# Reading substitutions in a nanobody against TcsR

The target is TcsR, an RNA polymerase sigma factor from Paeniclostridium sordellii; the sequence shown may cover only one domain.

Target sequence: MSNLYESIRKYKCGYIEEILNILDMFDPLLNKFQRNSCYEDMKSELSLFMFNLIDNFPLEKDCFKEDKFIINYIYKSLKNKFIQVNKLHQKVKSYETNIDIIWVNNCDYANLLSTVIFEDIIKDLTQNEKNILRKIYLHGLRESEISRELNISRQAVNKTHLRALEKLKN

The binder is a 116-residue nanobody, with binding loops CDR1, CDR2 and CDR3.

Starting sequence: QVQLVESGGGLVQPGGRLRLSCAASGFTHLPSEMQWYRQSPGTERELVAAIMVPLNDPDYGDSVKGRFTISRDNAKTTVYLEMNSLKPEDTATYYCSATQFRRNYWGRGTQVTVSS

Predicted starting complex, target first:
């Protein structure tokens, strides 16, 4: 069984599908942050942030040879991002009658780059498979939410999801 | 192939203790979460406890909070349920599950009976 260090190492060595395994490991944590937020798209924001965090992970540091330090780094990074996004959306609601100020920083560029990398990973899948993976891993939607958005059965969403993952293993 | 095998069930008196174990095999990557569920005849399956695998962060159903403890052996893919202060209402078949890519894998269950 691959530990977290090895999964990140494999991703950086060209096993690009490993990013999906890493993102899946933290899916319950992202769900927990969403439940503790009044911001509807919190999970989507954290999922994209997580993707970028792994893509730029400083694996060369000696402390990260132990999984516990990797896990703590990811957790603290996600928690800090959660706090930042929560505060931003509470502040925006306070000024809803004013001109909105869009805060642009390196995070917006990094999110765009992570999306480009994700699109390359899934490029050979069918359009339906790509759509399902985007909704799950980039937008953080549950399969039940996707089922409602696409007006198809939850079983159909699940089947498409699993088939997409199987294709990426090959 | 993924397999989950529960053990440690049995008959115990009210106020007693039991420790359930679930050995998981066949995973190429860690599951994201492992859980214990229970089901009595004529009822729906009920979440008892869950643990986020990378973080070892537990969560519990309200009816067992403070009495049951979920834990995981980091060296093995094994999850435990320590059950204390058992009540007749805890009588059920207990199922281990693991979640990976939003798919649940289930064990066959182990019976726990709390009776005088």
């Amino acid at each position: 069984m691959s530990n977290l260090y090895e999964s990140i190492r494999k991703y950086k060595c060209g096993y690009i599908e490993e990013i999906l395994n890493i993102l899946d490991m933290f899916d319950p944590l992202l769900n927990k942050f969403q439940r503790n937020s009044c911001y509807e798209d919190m999970k989507s924001e954290l999922s994209l942030f997580m993707f970028n965090l792994i893509d730029n992970f400083p694996l060369e540091k000696d402390c990260f040879k132990e999984d516990k330090f990797i896990i703590n780094y990811i957790y603290k990074s996600l928690k800090n991002k959660f706090i930042q996004v929560n505060k931003l959306h509470q502040k925006v609601k306070s000024y809803e009658t004013n001109i909105d100020i869009i805060w642009v920083n390196n995070c917006d560029y990094a999110n765009l780059l992570s999306t480009v990398i994700f699109e390359d990973i899934i490029k050979d899948l069918t359009q339906n498979e790509k759509n399902i993976l985007r909704k799950i891993y980039l937008h953080g939607l549950r399969e039940s939410e996707i089922s409602r958005e696409l007006n198809i059965s939850r079983q159909a969403v699940n089947k498409t999801h699993l088939r997409a993952l199987e294709k990426l293993k090959n | 192939q993924v397999q989950l095998v529960e053990s440690g069930g049995g008959l115990v008196q009210p106020g007693g203790r039991l420790r359930l174990s679930c050995a998981a095999s066949g995973f190429t990557h860690l599951p994201s979460e492992m859980q214990w569920y229970r089901q009595s005849p004529g009822t729906e399956r009920e979440l008892v406890a869950a643990i986020m695998v990378p973080l070892n962060d537990p969560d519990y159903g309200d009816s067992v909070k403070g009495r049951f403890t979920i834990s995981r052996d980091n060296a093995k893919t094994t999850v435990y349920l320590e059950m204390n202060s058992l009540k007749p209402e805890d009588t059920a078949t207990y199922y281990c599950s693991a979640t990976q890519f939003r798919r649940n894998y289930w064990g066959r269950g182990t019976q726990v009976t709390v009776s005088s």

The site is helical, mixing nonpolar and charged target residues between Glu18 and Arg35, together with Ile71 and Tyr75. Numbering is sequential along each chain and follows no antibody scheme. All structures are models, and all binding effects are predicted from them, not measured.

Each round alters the best design so far, initially the starting sequence, and is compared with it. Substituted residues always belong to the binder.

## Round 1

Q: In CDR1, Ser32 rests against the target's Met25 and Pro28. What does Ser32→Thr do?

A: Computed binding goes down sharply, and the model cannot place the variant reliably. Threonine keeps the hydroxyl but branches next to the backbone, which may crowd this spot. Serine stays.

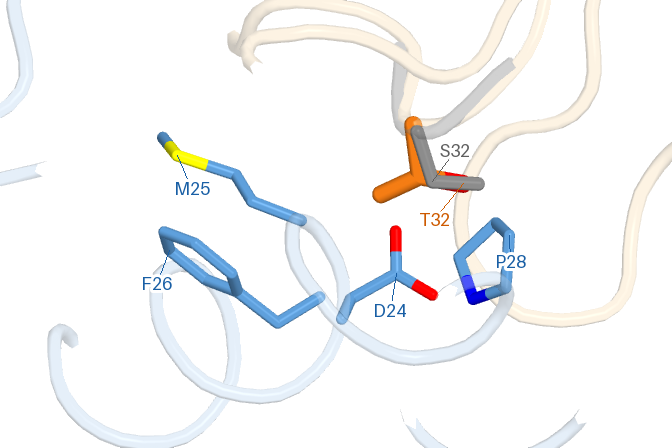
Ser32→Thr laid onto the earlier pose near Met25 and Pro28, with the old side chain gray, the new one orange and target residues blue. In every panel, a dashed line is a polar contact in that particular model; a bond that most other predictions lack is treated as absent in the text.

## Round 2

Q: With the same serine against the target's Met25 and Pro28, how does Ser32→Glu fare?

A: It ranks far worse and is dropped. No dependable pose emerges, but glutamate is longer and would bring negative charge near the target's Asp24, so crowding and repulsion are both plausible.

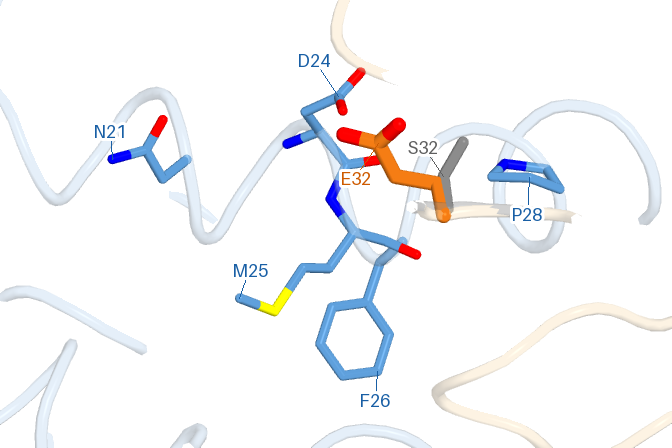
Ser32→Glu laid onto the earlier pose beside target Asp24, Met25 and Pro28.

## Round 3

Q: Leu55 in CDR2 packs against the target's Leu29, Ile71 and Tyr75. What follows from Leu55→Phe?

A: The substitution is predicted to weaken binding, so leucine remains. The variant's placement is uncertain. Both residues are nonpolar, which suggests the trouble is the larger, rigid ring.

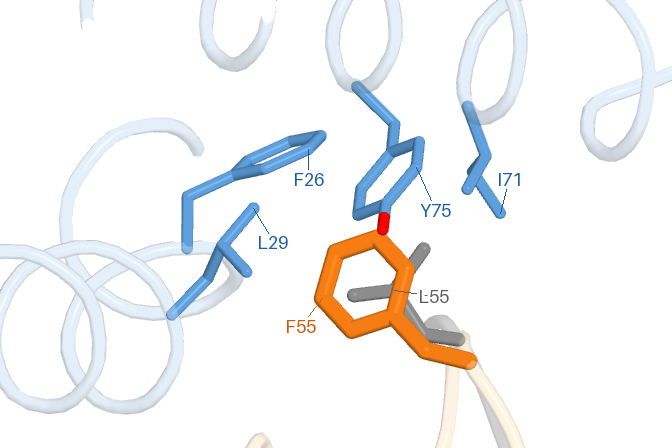
Leu55→Phe with target Phe26, Leu29, Ile71 and Tyr75.

## Round 4

Q: Phe27 in CDR1 grazes the target's Met1, and Asp57 in CDR2 forms a salt bridge with its Lys32. Phe101 in CDR3 packs against target Leu20, Asn21, Asp24, Tyr137 and Leu165, its backbone hydrogen-bonding to Asp24. What do Phe27→Trp, Asp57→Asn and Phe101→Tyr do together?

A: They are predicted to destabilize the complex greatly and are discarded. No trustworthy pose is found. Neutral asparagine cannot form a salt bridge, but the enlarged aromatic side chains could equally be responsible.

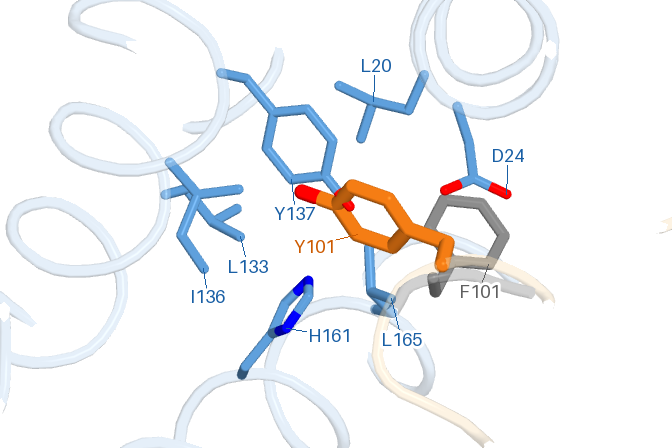
Phe101→Tyr laid onto the earlier pose near target Leu20, Asp24, Tyr137 and Leu165.

## Round 5

Q: Arg103 in CDR3 only brushes the target's Leu162. What is the effect of Arg103→His?

A: The variant ranks far worse, with no settled position on the target, and arginine is retained. So faint a contact does not explain a loss this large.

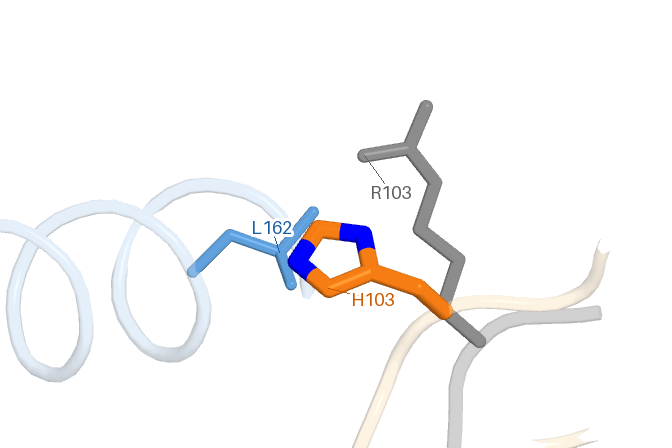
Arg103→His laid onto the earlier pose beside target Leu162.

## Round 6

Q: Thr28 in CDR1 shares a backbone-to-backbone hydrogen bond with the target's Ser2. Phe101 lies against the target's Asp24 and nearby nonpolar residues, and Arg103 skims its Leu162. How do Thr28→Ile, Phe101→Tyr and Arg103→Tyr fare?

A: Computed binding drops steeply, and the set is rejected. The pose is unresolved. Tyrosine at 101 also features in round 4, and its hydroxyl may suit nonpolar neighbors poorly, but neither round isolates it.

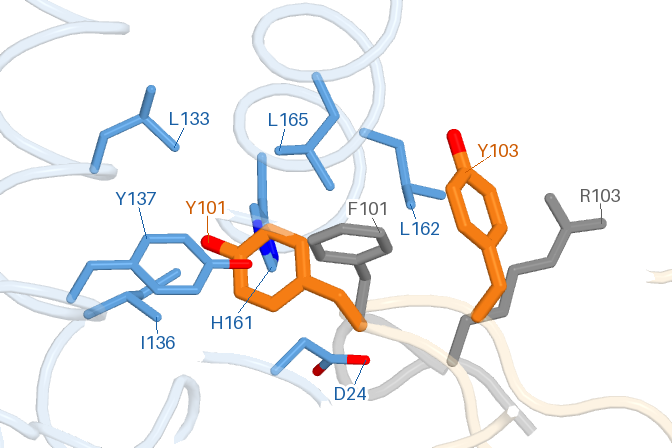
Phe101→Tyr and Arg103→Tyr laid onto the earlier pose near target Asp24, Tyr137, Leu162 and Leu165.

## Round 7

Q: Between Phe101 and Arg103, whose contacts are as before, Arg102 forms a salt bridge with the target's Asp27, touches Ile136 and hydrogen-bonds to the Leu141 backbone. It also lies near the target's positively charged Lys43. What comes of Phe101→Leu, Arg102→Ser and Arg103→Leu?

A: Predicted binding is about unchanged, so the starting design stays. Leu101 keeps only the packing and backbone hydrogen bond with Asp24, Ser102 grazes that residue, and Leu103 has no lasting contact. The binder's Pro54 also loses target Phe26. Either the lost contacts contribute little, or relief from repulsion by Lys43 offsets them.

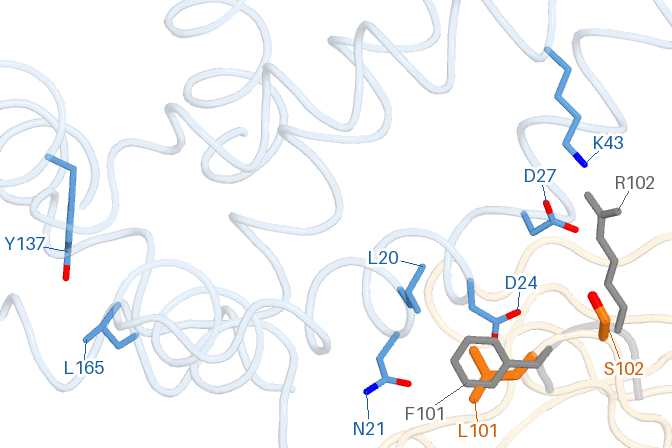
Phe101→Leu and Arg102→Ser with target Asp24, Asp27, Lys43 and Tyr137.

## Round 8

Q: Phe27 lightly touches target Met1, Phe101 covers the surface around Asp24, and Arg102 pairs with Asp27 near Lys43. What happens with Phe27→Arg, Phe101→Ile and Arg102→Lys?

A: The trio ranks worse and is set aside. Without a reliable pose, the cause is open. Lysine preserves the positive charge at 102, while the other substitutions each remove an aromatic ring.

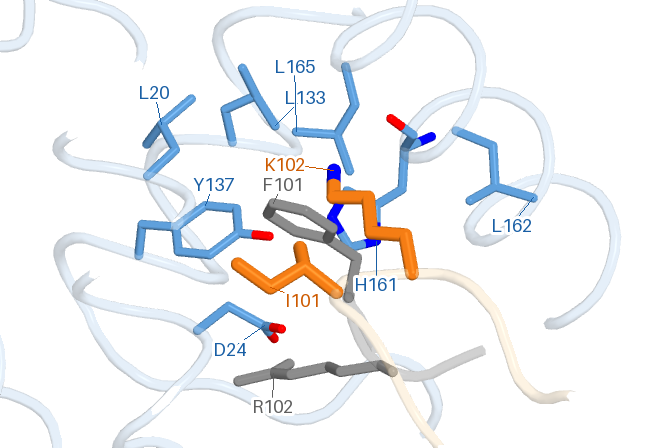
Arg102→Lys and Phe101→Ile laid onto the earlier pose near target Leu20, Asp24 and Tyr137.

## Round 9

Q: Gln100 in CDR3 makes only glancing contact with the target's Asp24. What does Gln100→Arg do?

A: It is predicted to strengthen binding and is carried forward. Arg100 hydrogen-bonds to the target's Asn21. Its greater reach probably allows that bond, and positive charge may be welcome near Asp24.

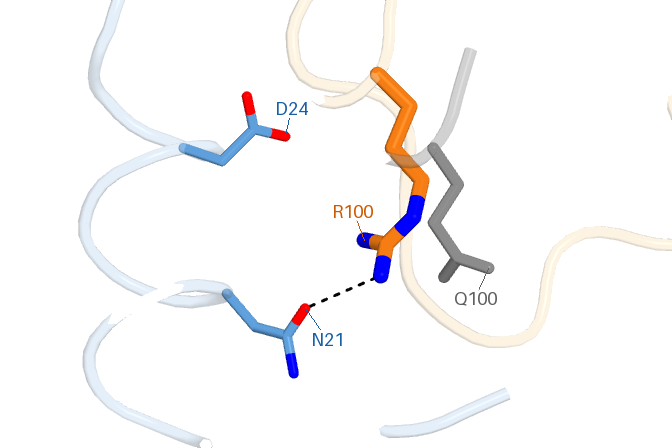
Gln100→Arg with target Asn21 and Asp24.

## Round 10

Q: In the design carrying Arg100, Arg102 still pairs with the target's Asp27 and sits near its Lys43. How does Arg102→Gln fare?

A: Computed binding goes up, making this the best design so far. Gln102 packs against target Arg142 and hydrogen-bonds to the Glu143 backbone, while its own backbone bonds to Arg154. The binder's Phe101 gains contact with target His161. Among so many basic residues, a neutral polar side chain may be worth more than the salt bridge.

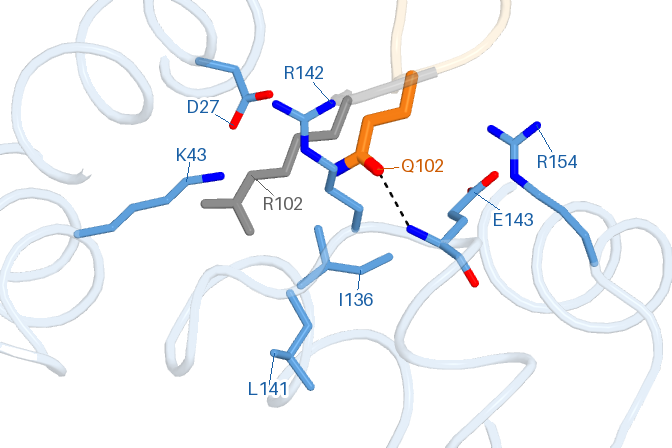
Arg102→Gln with target Asp27, Lys43, Arg142, Glu143 and Arg154.

## Round 11

Q: Phe101 now contacts the target's Leu20, Asn21, Asp24, Tyr137, His161 and Leu165, with its backbone bonded to Asp24. What is the effect of Phe101→Asn?

A: A large destabilization of the complex is predicted, so phenylalanine stays. The model finds no convincing arrangement. A small polar amide probably cannot supply the nonpolar packing this position offers.

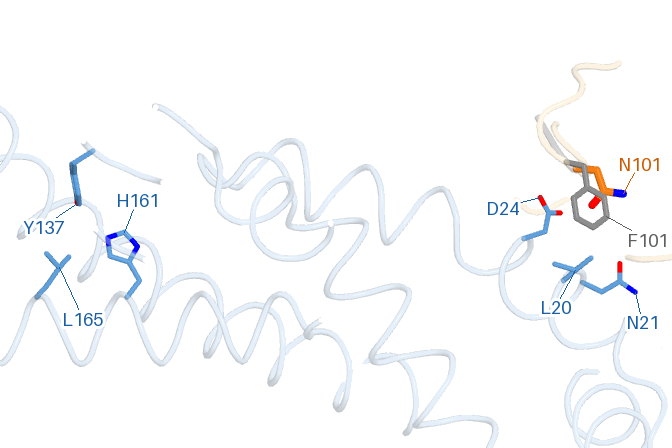
Phe101→Asn with target Leu20, Asp24, Tyr137, His161 and Leu165.

## Round 12

Q: Leu55 currently rests on the target's Leu29 and Tyr75. What follows from Leu55→Val?

A: It ranks worse and is not kept. Val55 loses both partners and merely grazes target Ile71. With valine apparently too short and phenylalanine perhaps too bulky, this patch seems to select for leucine's size and shape.

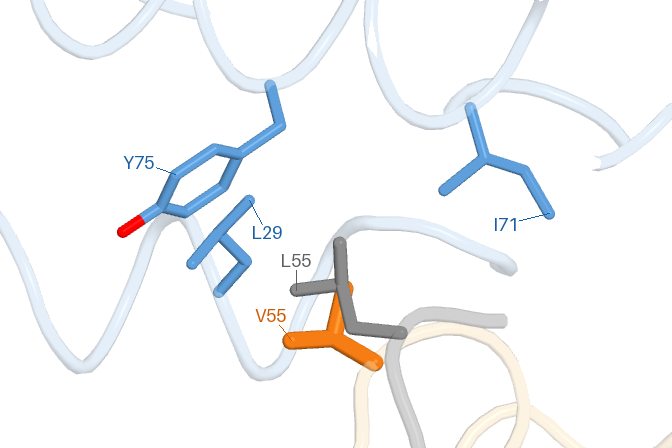
Leu55→Val with target Leu29, Ile71 and Tyr75.

## Round 13

Q: Leu30 in CDR1 packs against the target's Met1, Ser32 against Met25 and Pro28, and Phe101 against Asp24 and its surroundings. How do Leu30→Ser, Ser32→Gln and Phe101→Leu fare?

A: Predicted binding weakens greatly, and none is adopted. No pose can be trusted. Glutamine shares the length of the glutamate in round 2, hinting at crowding, but both other substitutions remove nonpolar surface and could contribute.

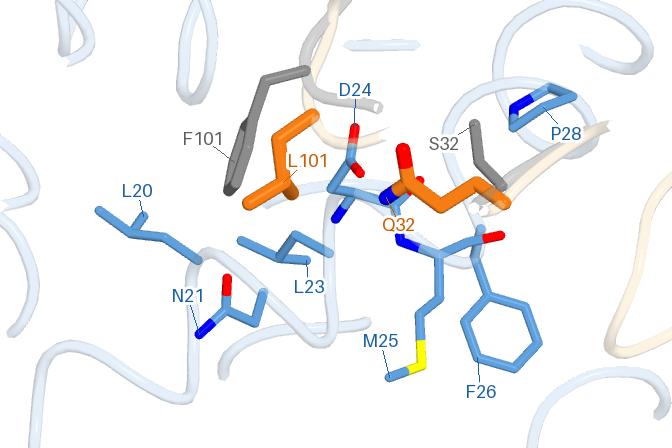
Phe101→Leu and Ser32→Gln laid onto the earlier pose near target Asp24, Met25 and Pro28.

## Round 14

Q: Asp57 pairs with the target's Lys32, Arg100 hydrogen-bonds to its Asn21, and Phe101 packs around its Asp24. What do Asp57→Leu, Arg100→His and Phe101→Leu do?

A: The combination ranks far worse and is dropped, its placement left uncertain. Leucine at 57 cannot pair with lysine, and histidine may fall short of Asn21, though the effects cannot be separated.

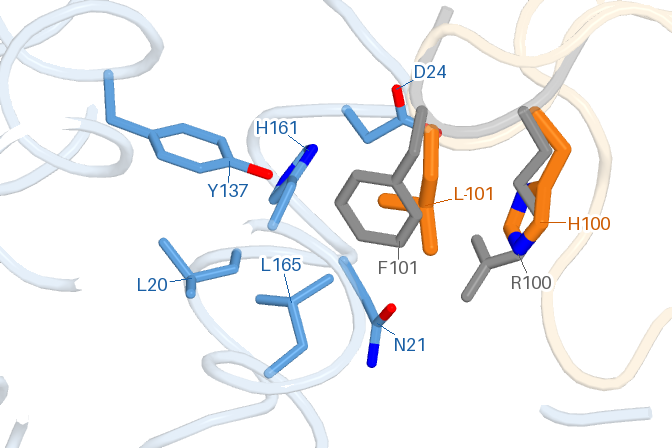
Phe101→Leu and Arg100→His laid onto the earlier pose near target Asn21, Asp24 and Tyr137.

## Round 15

Q: His29 in CDR1 packs against and hydrogen-bonds to the target's Glu18 and Asn21. Arg100 also bonds to Asn21, and Phe101 to Asp24 through its backbone. What comes of His29→Trp, Arg100→Lys and Phe101→Asn?

A: Computed binding falls a long way, so the best design so far stands. Trp29 packs against target Ser7, Asn21 and Met25 without histidine's hydrogen bonds. Lys100 trades Asn21 for a salt bridge with Asp24, and Asn101 keeps only the backbone bond. Binder Pro54 loses target Phe26, and binder Gln102 loses its bond to Glu143. Given round 11, Asn101 could account for much of the decline.

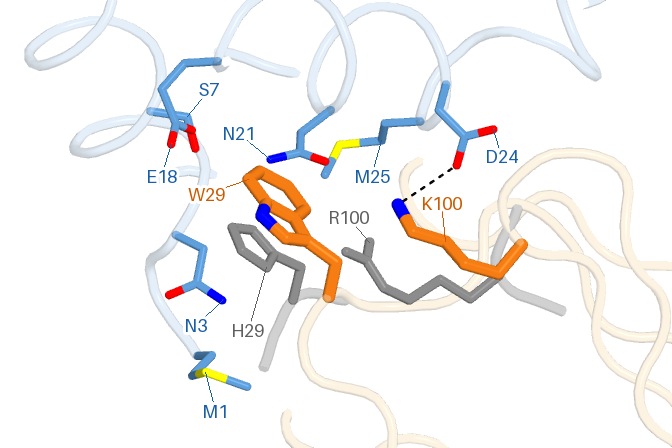
His29→Trp and Arg100→Lys with target Ser7, Glu18, Asn21, Asp24 and Met25.

## Round 16

Q: His29 again starts out hydrogen-bonded to the target's Glu18 and Asn21. What does His29→Leu do alone?

A: It is predicted to destabilize the complex severely, and histidine remains. The variant has no well-defined pose. Leucine offers neither a flat ring nor side-chain hydrogen bonding, so it probably matches these polar neighbors poorly.

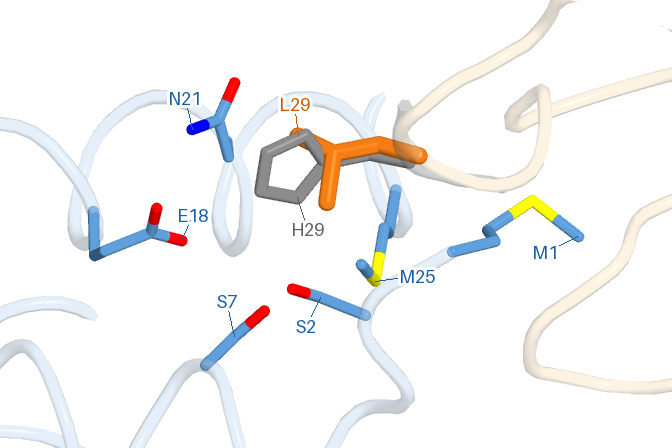
His29→Leu laid onto the earlier pose near target Glu18, Asn21 and Met25.

## Round 17

Q: Ser32 touches the target's Met25 and Pro28, and Pro54 in CDR2 its Met25, Phe26 and Ile71. Phe101 retains its broad packing and backbone bond to Asp24. How do Ser32→Asn, Pro54→Ile and Phe101→Leu fare?

A: Together they are predicted to strengthen binding, and all are kept. Asn32 preserves serine's packing and adds contact with Asp24, hydrogen-bonding to both its side chain and backbone. Ile54 covers the same residues as proline, while Leu101 holds on to Asp24 alone. Elsewhere, binder His29 and Gln102 lose their hydrogen bonds to target Glu18 and Glu143, respectively, and binder Met52 leaves target Lys32.

Asparagine may fit because it is shorter than glutamine or glutamate and lacks threonine's early branch. Still, no substitution can take the credit alone.

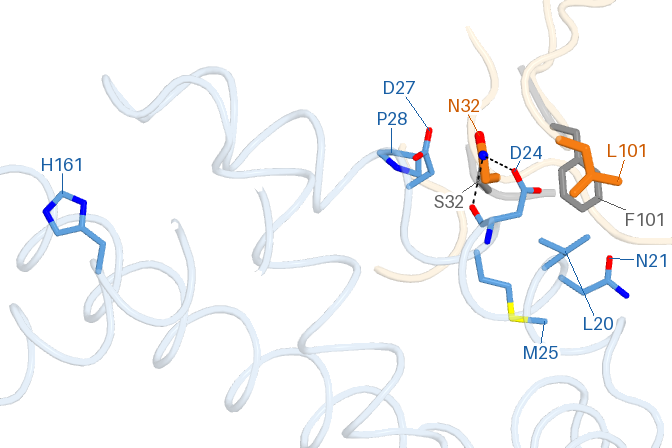
Phe101→Leu and Ser32→Asn with target Asn21, Asp24, Met25 and Pro28.

## The resulting design

The round 17 design is the best overall and ranks far better than the start, with a confidently modelled interface. It carries Ser32→Asn, Pro54→Ile, Gln100→Arg, Phe101→Leu and Arg102→Gln.

Final sequence: QVQLVESGGGLVQPGGRLRLSCAASGFTHLPNEMQWYRQSPGTERELVAAIMVILNDPDYGDSVKGRFTISRDNAKTTVYLEMNSLKPEDTATYYCSATRLQRNYWGRGTQVTVSS

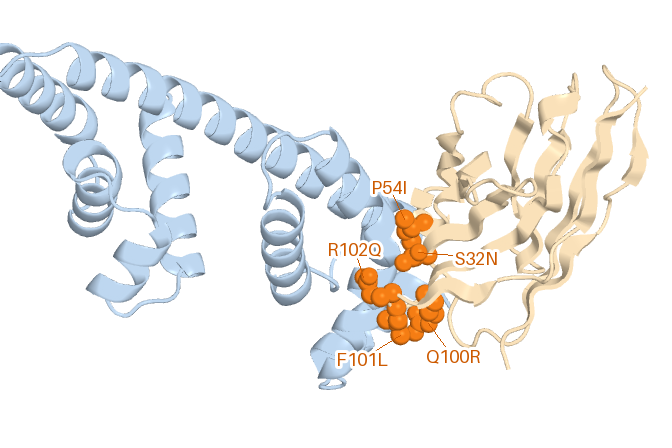
The final complex, with the target pale blue, the binder pale orange and side chains that differ from the start as orange spheres.

## What this target wants from a binder

The predictions favor polar partners for the target's Asn21 and Asp24. In the final model, binder Arg100 hydrogen-bonds to Asn21 and forms a salt bridge with Asp24, which also bonds to Asn32 and the backbone of Leu101. Position 101 appears to need nonpolar bulk, with phenylalanine or leucine workable. Histidine is preferred at 29, although it ends up only packing against Asn21.

Alongside these, the models favor nonpolar cover from CDR2: Met52 on target Pro28 and Leu29, Ile54 on Met25, Phe26 and Ile71, and Leu55 on Leu29 and Tyr75. Binder Glu33 also rests on Pro28, and Asp57 pairs with target Lys32, though neither is tested alone. At 102, neutral glutamine outranks arginine, even though it is not among the final interface's main contacts.

The predictions argue against threonine or glutamate at 32, phenylalanine or valine at 55, leucine at 29, asparagine at 101 and, for reasons the contacts leave unexplained, histidine at 103.